# Reshaping an antibody interface against a Ruminococcus protein

The target is a transposon-transfer assisting family protein from Ruminococcus. Its site combines helices bearing hydrophobic side chains with loops rich in acidic residues.

Target sequence: MKDFTVEELNFLCILRDIDRKDTINNIVEATPYIADDDVRKIGERLLVTLETMTDAEYNDISFDETFEE

Starting antibody Fv: VH: EVQLVQSGAEVKKPGESLKISCKGSGYGVTNLIIGWVRQMPGKGLEWMGIIDVDLSLTRYSPSFQGQVTISADKSITTAYLQWSSLKASDTAMYYCARAPRGRYSLTLDLWGQGTLVTVSS VL: DIVMTQTPLSSPVTLGQPASISCRSSQSLLNSGGTNLLSWLQQRPGQPPRLLIYEASNRASGVPDRFSGSGAGTDFTLKISRVEAEDVGVYYCMQNFQFPFTFGGGTKVEIK

Predicted complex (target, then binder):
């Protein structure tokens, strides 16, 4: 199971989609418009991770966890 | 406590530009995720899109993609909704709302007071 | 897009009597972790919306216990056990299961 950093999960929270392919596409489409280098690097790392994982591994990612109030 | 304070009501003519704001303030204002919601006169709620203020990452409803721009200035914890050329059909109340402290659920748990935008000749 | 259908459109209720509002989604809102990503909002006349219920059944902070949410999958219910004058307004369900997030059409609760 891939462990994501908080920064990576925050990024995915906005750009995630139902399946892995669509999430990859969302990130690819967004990345050229990201002005902050550090944020763009998060996107670039995520693309590598998402491209190398299986669809089953993607479906196991918990995008809906609630952090404590 | 976090509060969301929106900019004041606007009266505009078709073709004019407009940028309205939603400022987060108070304890726990970091990691703010802001959604924009339209309510046309006498109608229900429509989700327009969402922005992570710190990352400036946006997601639009397909119905609003290309129609508005959602942006943020993290240095003042503010999100914006912007039109380059207003239409009379843009007349509505516009709300901003925060997603909860858990970023992954994205429930809209705190709402601004609304900004009434009136576009008429 | 997930379509959210609310019934009834209007619910006139006698003070102190219960009200029940239904919301159906065009597909399941149950995530892989077993959570139903459905919220209920209240909009009093002239006010912004207010979160009442999240994750189908959890009351938001400060919401009276006369409000309860139930249901799973595609069928959800908001109940007000004893309607008070301050409960007048429009109630919306909202799904945050997948983008774009969508709302139900609203149910107006009013005192008859």
């Amino acid at each position: 199971m891939k462990d994501f950093t908080v920064e990576e999960l925050n990024f995915l929270c906005i750009l995630r989609d139902i399946d892995r392919k669509d999430t990859i596409n969302n990130i690819v489409e967004a990345t050229p418009y990201i002005a902050d280098d550090d944020v763009r690097k998060i996107g670039e790392r995520l693309l590598v991770t998402l491209e190398t994982m299986t669809d089953a591994e993607y479906n196991d990612i918990s995008f809906d966890e609630t952090f404590e109030e | 406590e976090v509060q969301l304070v929106q900019s004041g009501a606007e009266v505009k003519k078709p073709g004019e530009s407009l940028k309205i704001s939603c400022k987060g303030s108070g304890y726990g204002v970091t990691n703010l995720i802001i959604g924009w919601v339209r309510q046309m006169p006498g109608k229900g709620l429509e989700w327009m899109g969402i922005i992570d203020v710190d990352l400036s990452l946006t997601r639009y409803s397909p119905s609003f993609q290309g129609q508005v721009t959602i942006s943020a200035d993290k240095s003042i914890t503010t999100a914006y909704l912007q039109w380059s050329s207003l239409k009379a059909s843009d007349t509505a109340m516009y709300y901003c709302a925060r997603a909860p402290r858990g970023r992954y659920s994205l429930t809209l748990d705190l709402w601004g007071q609304g900004t009434l935008v009136t576009v008429s000749s | 897009d997930i379509v959210m259908t609310q019934t009834p459109l209007s619910s006139p209720v006698t003070l102190g009597q219960p009200a029940s509002i239904s919301c159906r989604s065009s597909q399941s809102l149950l995530n892989s972790g077993g959570t139903n990503l459905l919220s209920w909002l209240q909009q009093r006349p002239g006010q912004p919306p207010r979160l009442l219920i999240y994750e189908a059944s959890n009351r938001a902070s400060g919401v009276p216990d006369r409000f309860s949410g139930s249901g799973a999958g595609t069928d959800f219910t908001l109940k007000i056990s004893r309607v008070e004058a301050e409960d007048v307004g429009v109630y919306y369900c909202m799904q945050n299961f997948q983008f774009p997030f969508t709302f139900g059409g609203g149910t107006k609760v009013e005192i008859k």

All structures and binding outcomes here are computed predictions, with no affinity measurements behind them. Antibody residues are marked HC (heavy chain) or LC (light chain), unmarked residues are the target's, and numbering is sequential along each chain. Each trial modifies the reference, meaning the best design so far.

## The heavy-chain contacts and CDR-L3

In trial 1, variant HC L57->D + HC Y104->L + LC N96->E + LC F99->D is predicted to be strongly affinity-lowering. In the reference, HC L57 rests against F11, I14 and I34, and HC Y104 against L9, C13, F63 and F67. The variant cannot be placed reliably. Burying aspartate among hydrophobic residues is a plausible cost, though any of the substitutions could contribute.

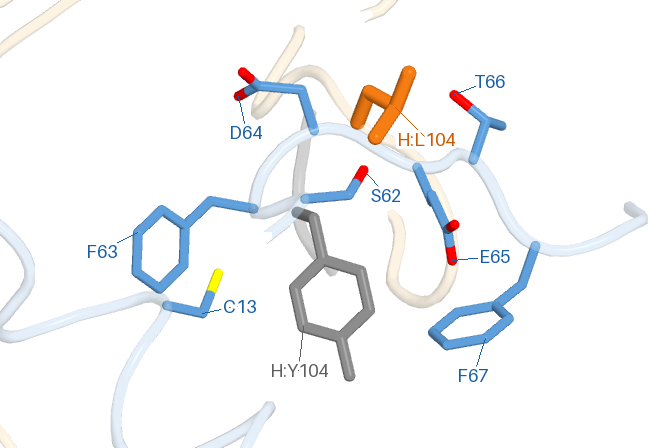
HC Y104->L overlaid on the reference pose near C13, F63 and F67, with the old side chain gray, the new one orange and target residues blue. Dashes in these pictures mark polar contacts in a single prediction; the description keeps to bonds found in a majority of the models.

Trial 2 flags HC I50->W + HC R59->K + HC R103->Y + HC S105->K as much looser than the reference in prediction. HC R59 normally hydrogen-bonds to the backbone of I14, L15 and R16 and forms a salt bridge with D17. No dependable pose emerges. Lysine keeps the charge but may not reproduce arginine's spread of hydrogen bonds, and tryptophan may crowd I14.

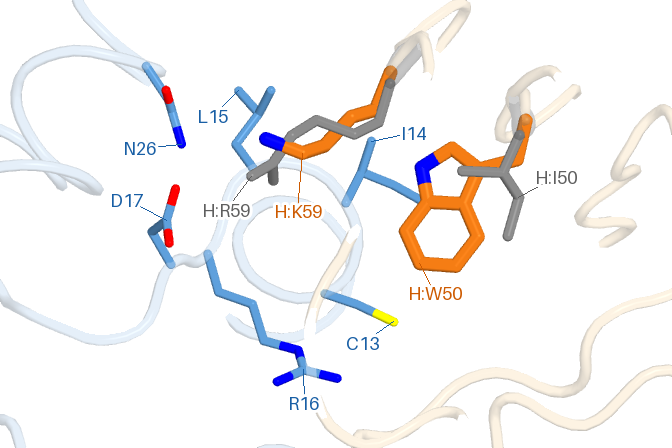
HC R59->K + HC I50->W overlaid on the reference pose near I14, L15, R16 and D17.

Trial 3 evaluates HC L57->Y + HC Y104->L, which hurts predicted binding. HC L104 keeps the tyrosine's partners and adds L12, while CDR-H3 gains hydrogen bonds to the target's backbone. However, HC Y57 trades F11 and I34 for L15 and A30, and HC L55 leaves N10 and V39. The lost CDR-H2 packing may outweigh the gains.

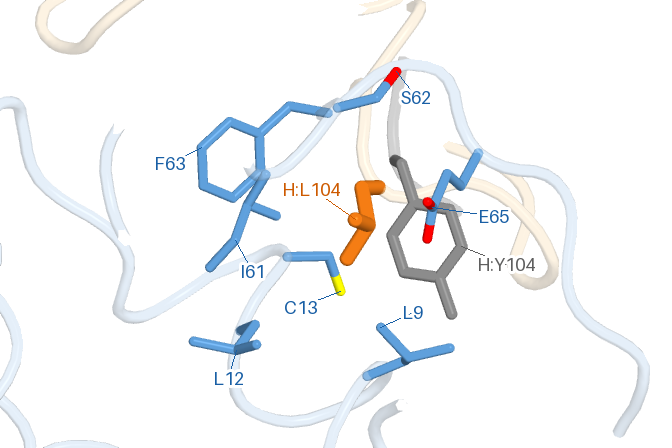
HC Y104->L beside L9, L12, C13 and F63.

Owing to HC I50->Y + HC R59->Y, the modelled complex in trial 4 weakens greatly. The arginine's backbone bonds and the isoleucine's slight contact with I14 give way to an uncertain pose. Tyrosines may be too bulky here, and they offer fewer hydrogen-bond donors than arginine.

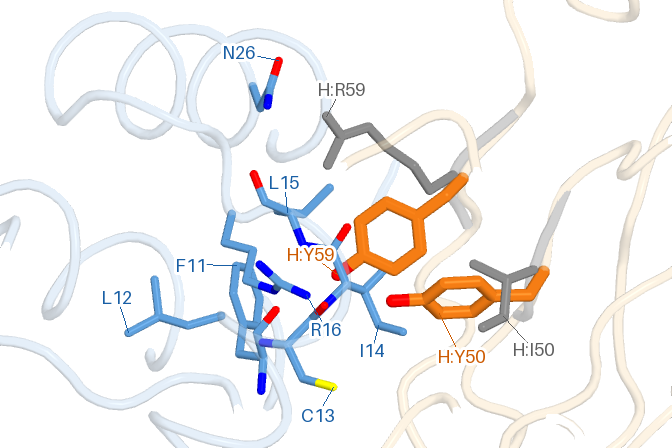
HC R59->Y + HC I50->Y overlaid on the reference pose near I14, L15 and R16.

In trial 5, the HC L55->E + HC G102->L + LC F97->D + LC Q98->N variant seems, in prediction, to bind far less strongly than the reference. HC L55 had nestled against N10, F11 and V39, and LC Q98 against I18. Glutamate probably suits the leucine's largely nonpolar niche poorly, but without a trustworthy pose the cause stays open.

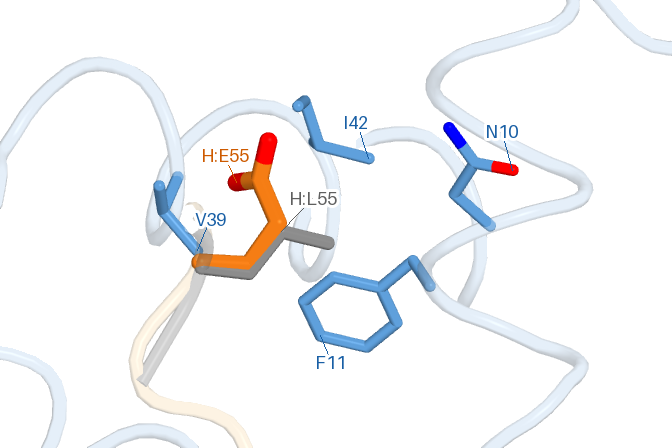
HC L55->E overlaid on the reference pose near N10, F11, V39 and I42.

In trial 6, the interaction made by HC T58->S + LC F97->L gains predicted strength over the reference. HC S58 skims I14 and L15 as threonine did, while LC L97 grazes I18 where phenylalanine grazed R16. HC L57 and HC R59 now pack against L15, although HC Y104 leaves F67. Smaller side chains may let their neighbours settle. This variant becomes the reference.

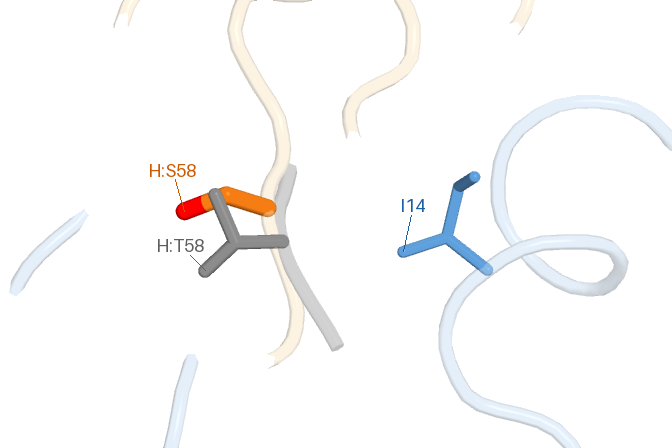
HC T58->S beside I14.

In trial 7, variant HC R59->I + LC Y54->M is predicted to be sharply affinity-lowering. No reliable pose is found. LC Y54 is a framework residue without a stable target contact, so suspicion falls on losing HC R59: isoleucine's side chain can neither hydrogen-bond to the target's backbone nor pair with D17.

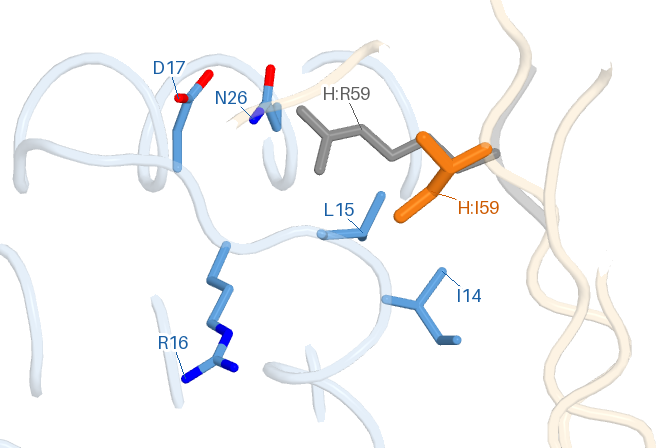
HC R59->I overlaid on the reference pose near I14, R16 and D17.

## Around the N10 helix and the F63 loop

Trial 8 flags HC G102->S + LC S32->A as tighter than the reference in prediction. HC S102, like the glycine, only brushes the target, and LC A32 gives up serine's hydrogen bond to the N59 backbone. HC R101 gains packing against F67, but the contacts do not clearly explain the improvement. Both substitutions are carried forward.

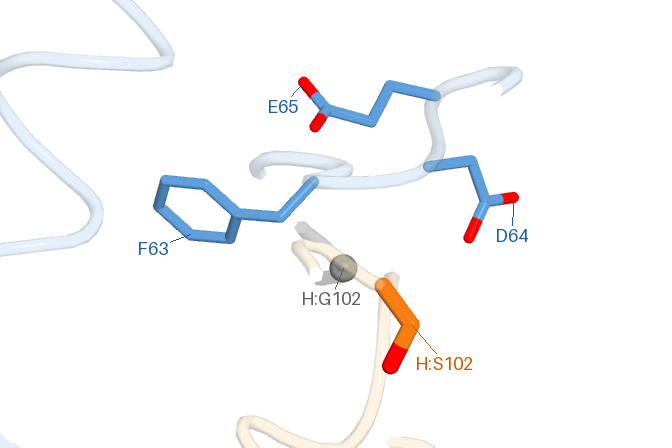
HC G102->S beside F63, D64 and E65.

Trial 9 evaluates HC I33->Y + HC R101->K, which badly hurts predicted binding. In the reference, HC I33 in CDR-H1 leans on I14, while HC R101 hydrogen-bonds to N10, pairs with E65 and lies against C13 and F67. The variant has no convincing pose, perhaps because tyrosine overfills the space beside the helix.

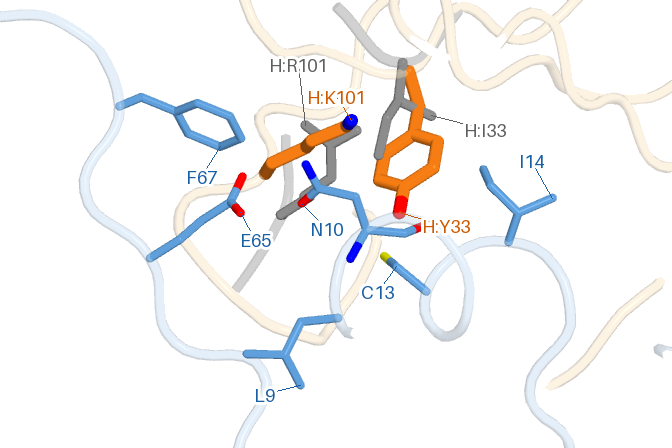
HC R101->K + HC I33->Y overlaid on the reference pose near N10, I14 and E65.

Owing to HC D52->A + HC P100->A + LC N96->D + LC F99->Y, the modelled complex in trial 10 strengthens. Where phenylalanine had no lasting contact, LC Y99 meets I14 and hydrogen-bonds to the C13 backbone, presumably through its hydroxyl. HC A52 stays against I14 without aspartate's charge, and CDR-H1 engages V6 and N10. HC R59 loses its D17 salt bridge, suggesting that this pairing is dispensable. No substitution can be credited alone, and all enter the reference.

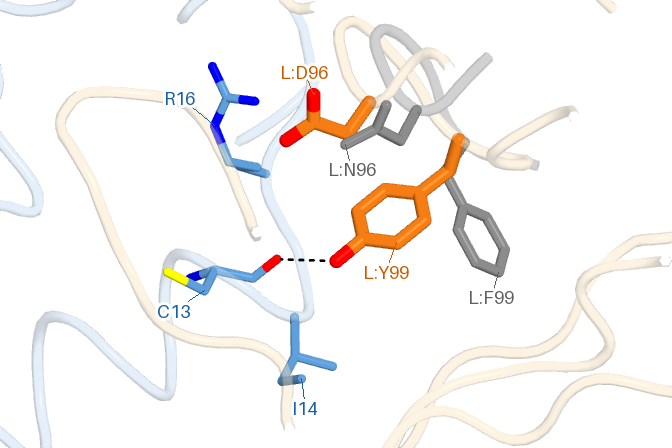
LC F99->Y + LC N96->D beside C13, I14 and R16.

In trial 11, the HC S58->F + HC R59->Y variant is expected to bind far less strongly than the reference. Both aromatic residues merely graze I14, and the arginine's bonds to the I14, L15 and R16 backbone disappear. Since the serine made little contact anyway, those missing bonds are the likelier cause.

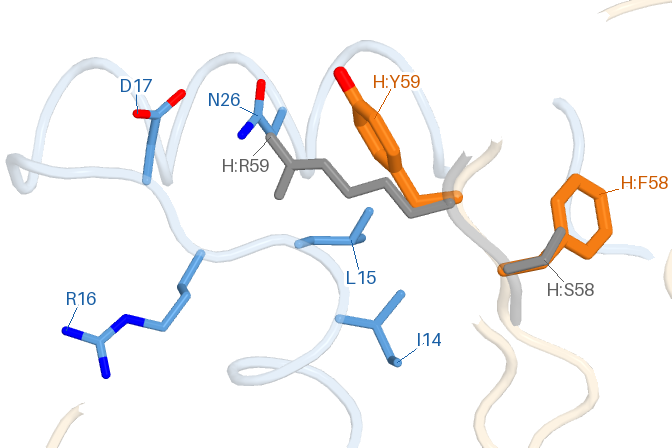
HC R59->Y + HC S58->F beside I14, L15 and R16.

In trial 12, the interaction made by HC R59->T + LC L97->A loses predicted strength against the reference. Threonine still sits against I14 but makes none of the backbone bonds, and alanine loses leucine's light touch on I18. Packing alone apparently cannot stand in for the arginine.

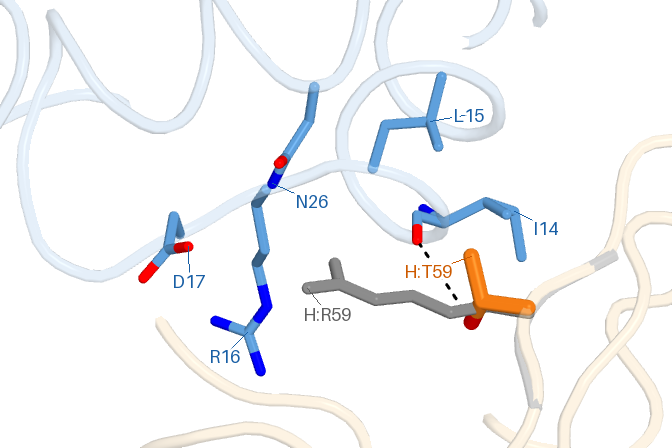
HC R59->T beside I14, L15 and R16.

In trial 13, variant HC R101->K + HC S102->A is predicted to be affinity-preserving. Lysine retains the N10 hydrogen bond and the packing on C13 and F63, exchanging the L9 contact and the F63 backbone bond for an E65 salt bridge. HC A102 remains peripheral. This tolerance casts suspicion on HC I33->Y in trial 9, although the background differed. The reference is unchanged.

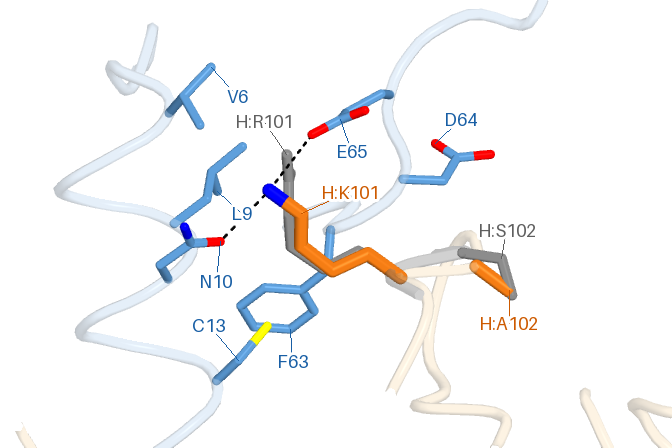
HC R101->K + HC S102->A beside N10, C13, F63 and E65.

Trial 14 flags HC L57->F + HC R59->L as far looser than the reference in prediction. HC F57 swaps F11 for V39, HC L59 touches I14 and L15 without hydrogen bonding, and CDR-H1 loses contacts with N10. Extra hydrophobic surface seems a poor exchange for polar bonds to the backbone.

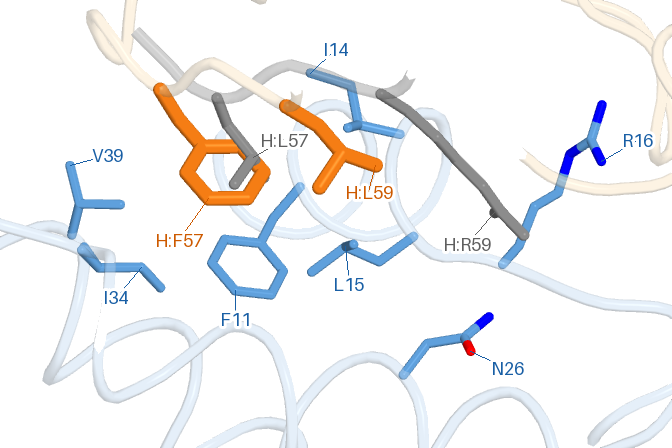
HC L57->F + HC R59->L among F11, I14, L15, I34 and V39.

## CDR-H3 and the flanks of the site

Trial 15 evaluates HC Y104->L + LC L97->E, which neither helps nor hurts predicted binding appreciably. The tyrosine is by now only loosely engaged, whereas leucine tucks against L9, L12, C13, R16, I61 and S62. Both new residues hydrogen-bond to R16 through their backbones. Losses may offset this: HC N31 releases V6 and N10, and HC R101 stops packing against F63. The reference stays.

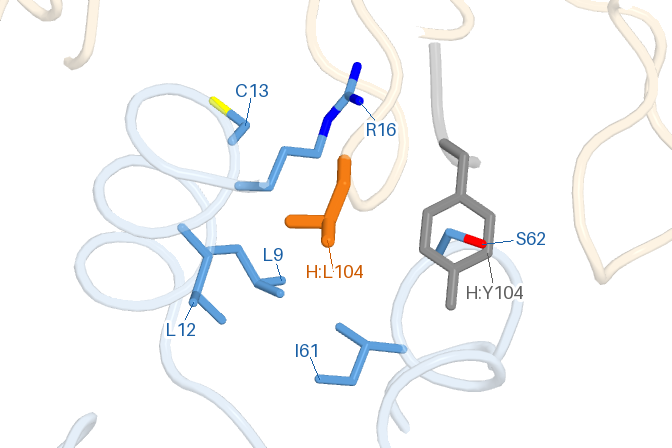
HC Y104->L near L9, L12, C13 and I61, with the old binder overlaid on the new pose.

Owing to HC S102->Q + LC G33->K, the modelled complex in trial 16 strengthens. HC Q102 forms a backbone-to-backbone hydrogen bond with D64, where serine only brushed F63. In CDR-L1, where glycine made no stable contact, LC K33 lies along N59 and forms a salt bridge with D60. Both loop positioning and charge pairing may contribute, and the pair joins the reference.

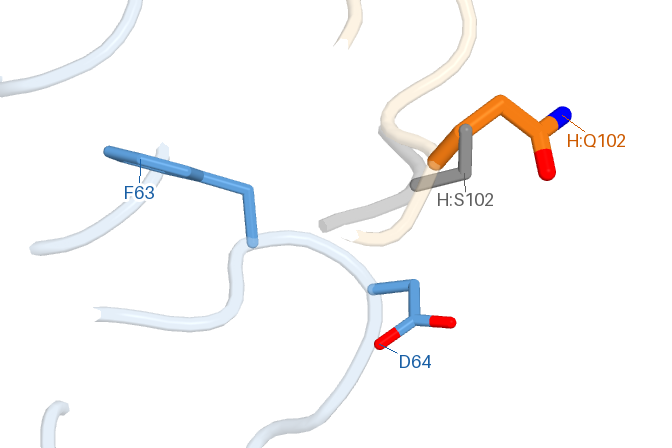
HC S102->Q beside F63 and D64.

In trial 17, the HC S58->R + HC R101->P + LC L97->D + LC Y99->K variant is expected to bind less strongly than the reference. Proline keeps contact with C13 and F63 but cannot donate the hydrogen bonds to N10 and F63. LC D97 loosens from I18, and LC K99 bonds to the C13 and R16 backbone but abandons I14. The restored salt bridge from HC R59 to D17 apparently does not compensate.

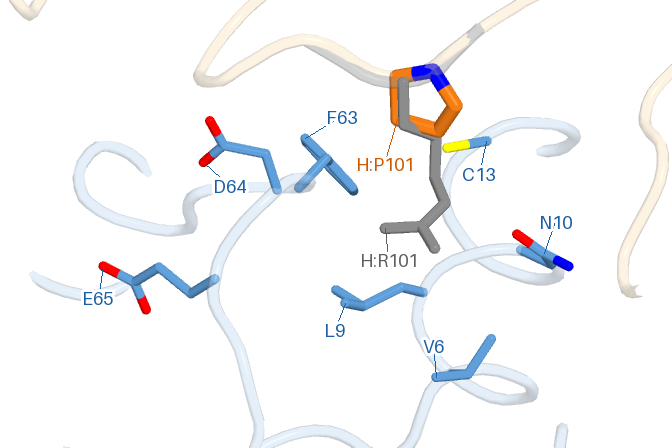
HC R101->P beside L9, N10, C13 and F63.

In trial 18, the interaction made by HC L55->Y + HC Q102->S loses much predicted strength against the reference. Tyrosine keeps E7, N10 and V39 but loses F11, and serine drops the D64 bond. HC L57 also leaves I34, and CDR-H1 slips from N10. Because earlier references tolerated HC S102, the bulky tyrosine is the likelier cause.

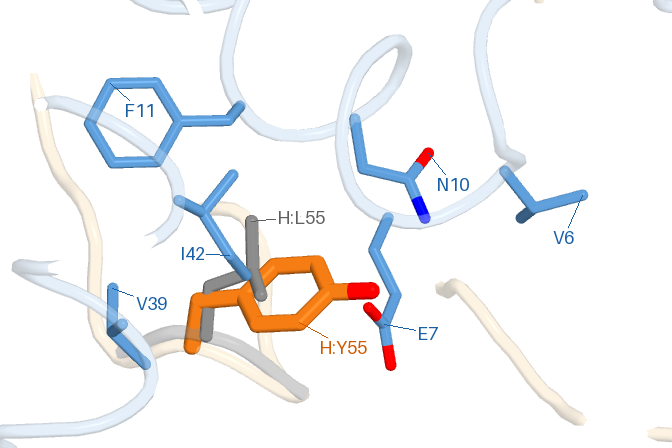
HC L55->Y beside E7, N10, F11 and V39.

## The whole interface

The best design comes from trial 16 and is predicted to bind far better than the start. It carries HC D52->A + HC T58->S + HC P100->A + HC G102->Q + LC S32->A + LC G33->K + LC N96->D + LC F97->L + LC F99->Y.

Final sequence: VH: EVQLVQSGAEVKKPGESLKISCKGSGYGVTNLIIGWVRQMPGKGLEWMGIIAVDLSLSRYSPSFQGQVTISADKSITTAYLQWSSLKASDTAMYYCARAARQRYSLTLDLWGQGTLVTVSS VL: DIVMTQTPLSSPVTLGQPASISCRSSQSLLNAKGTNLLSWLQQRPGQPPRLLIYEASNRASGVPDRFSGSGAGTDFTLKISRVEAEDVGVYYCMQDLQYPFTFGGGTKVEIK

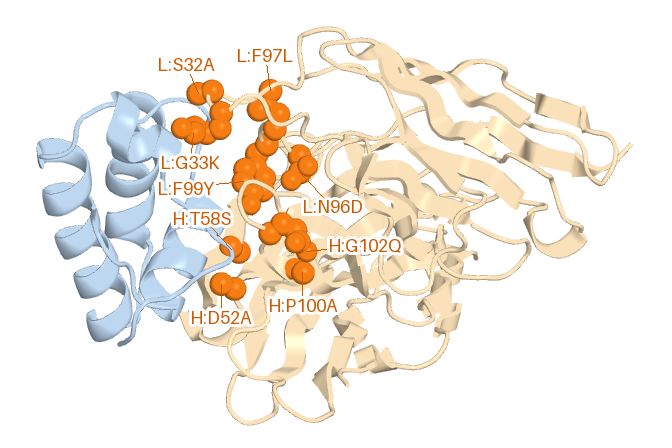
The final complex, with the target pale blue, the binder pale orange and side chains that differ from the start as orange spheres.

The predictions favor leucines at HC 55 and HC 57 to cover the hydrophobic patch around F11, and arginine at HC 59 to hydrogen-bond to the backbone around I14 and R16. Every variant lacking that arginine fares worse, though each also carries other substitutions. HC 101 suits a long, positive donor that reaches N10, either arginine or lysine.

With credit shared among accompanying substitutions, they also favor tyrosine at LC 99 beside C13 and I14, lysine at LC 33 opposite D60, glutamine at HC 102 with its backbone against D64, and small residues at HC 52 and HC 58. They argue against acidic or aromatic replacements for the CDR-H2 leucines, large rings at HC 33 or HC 50, and new contacts that come at the cost of the existing hold on the N10 helix.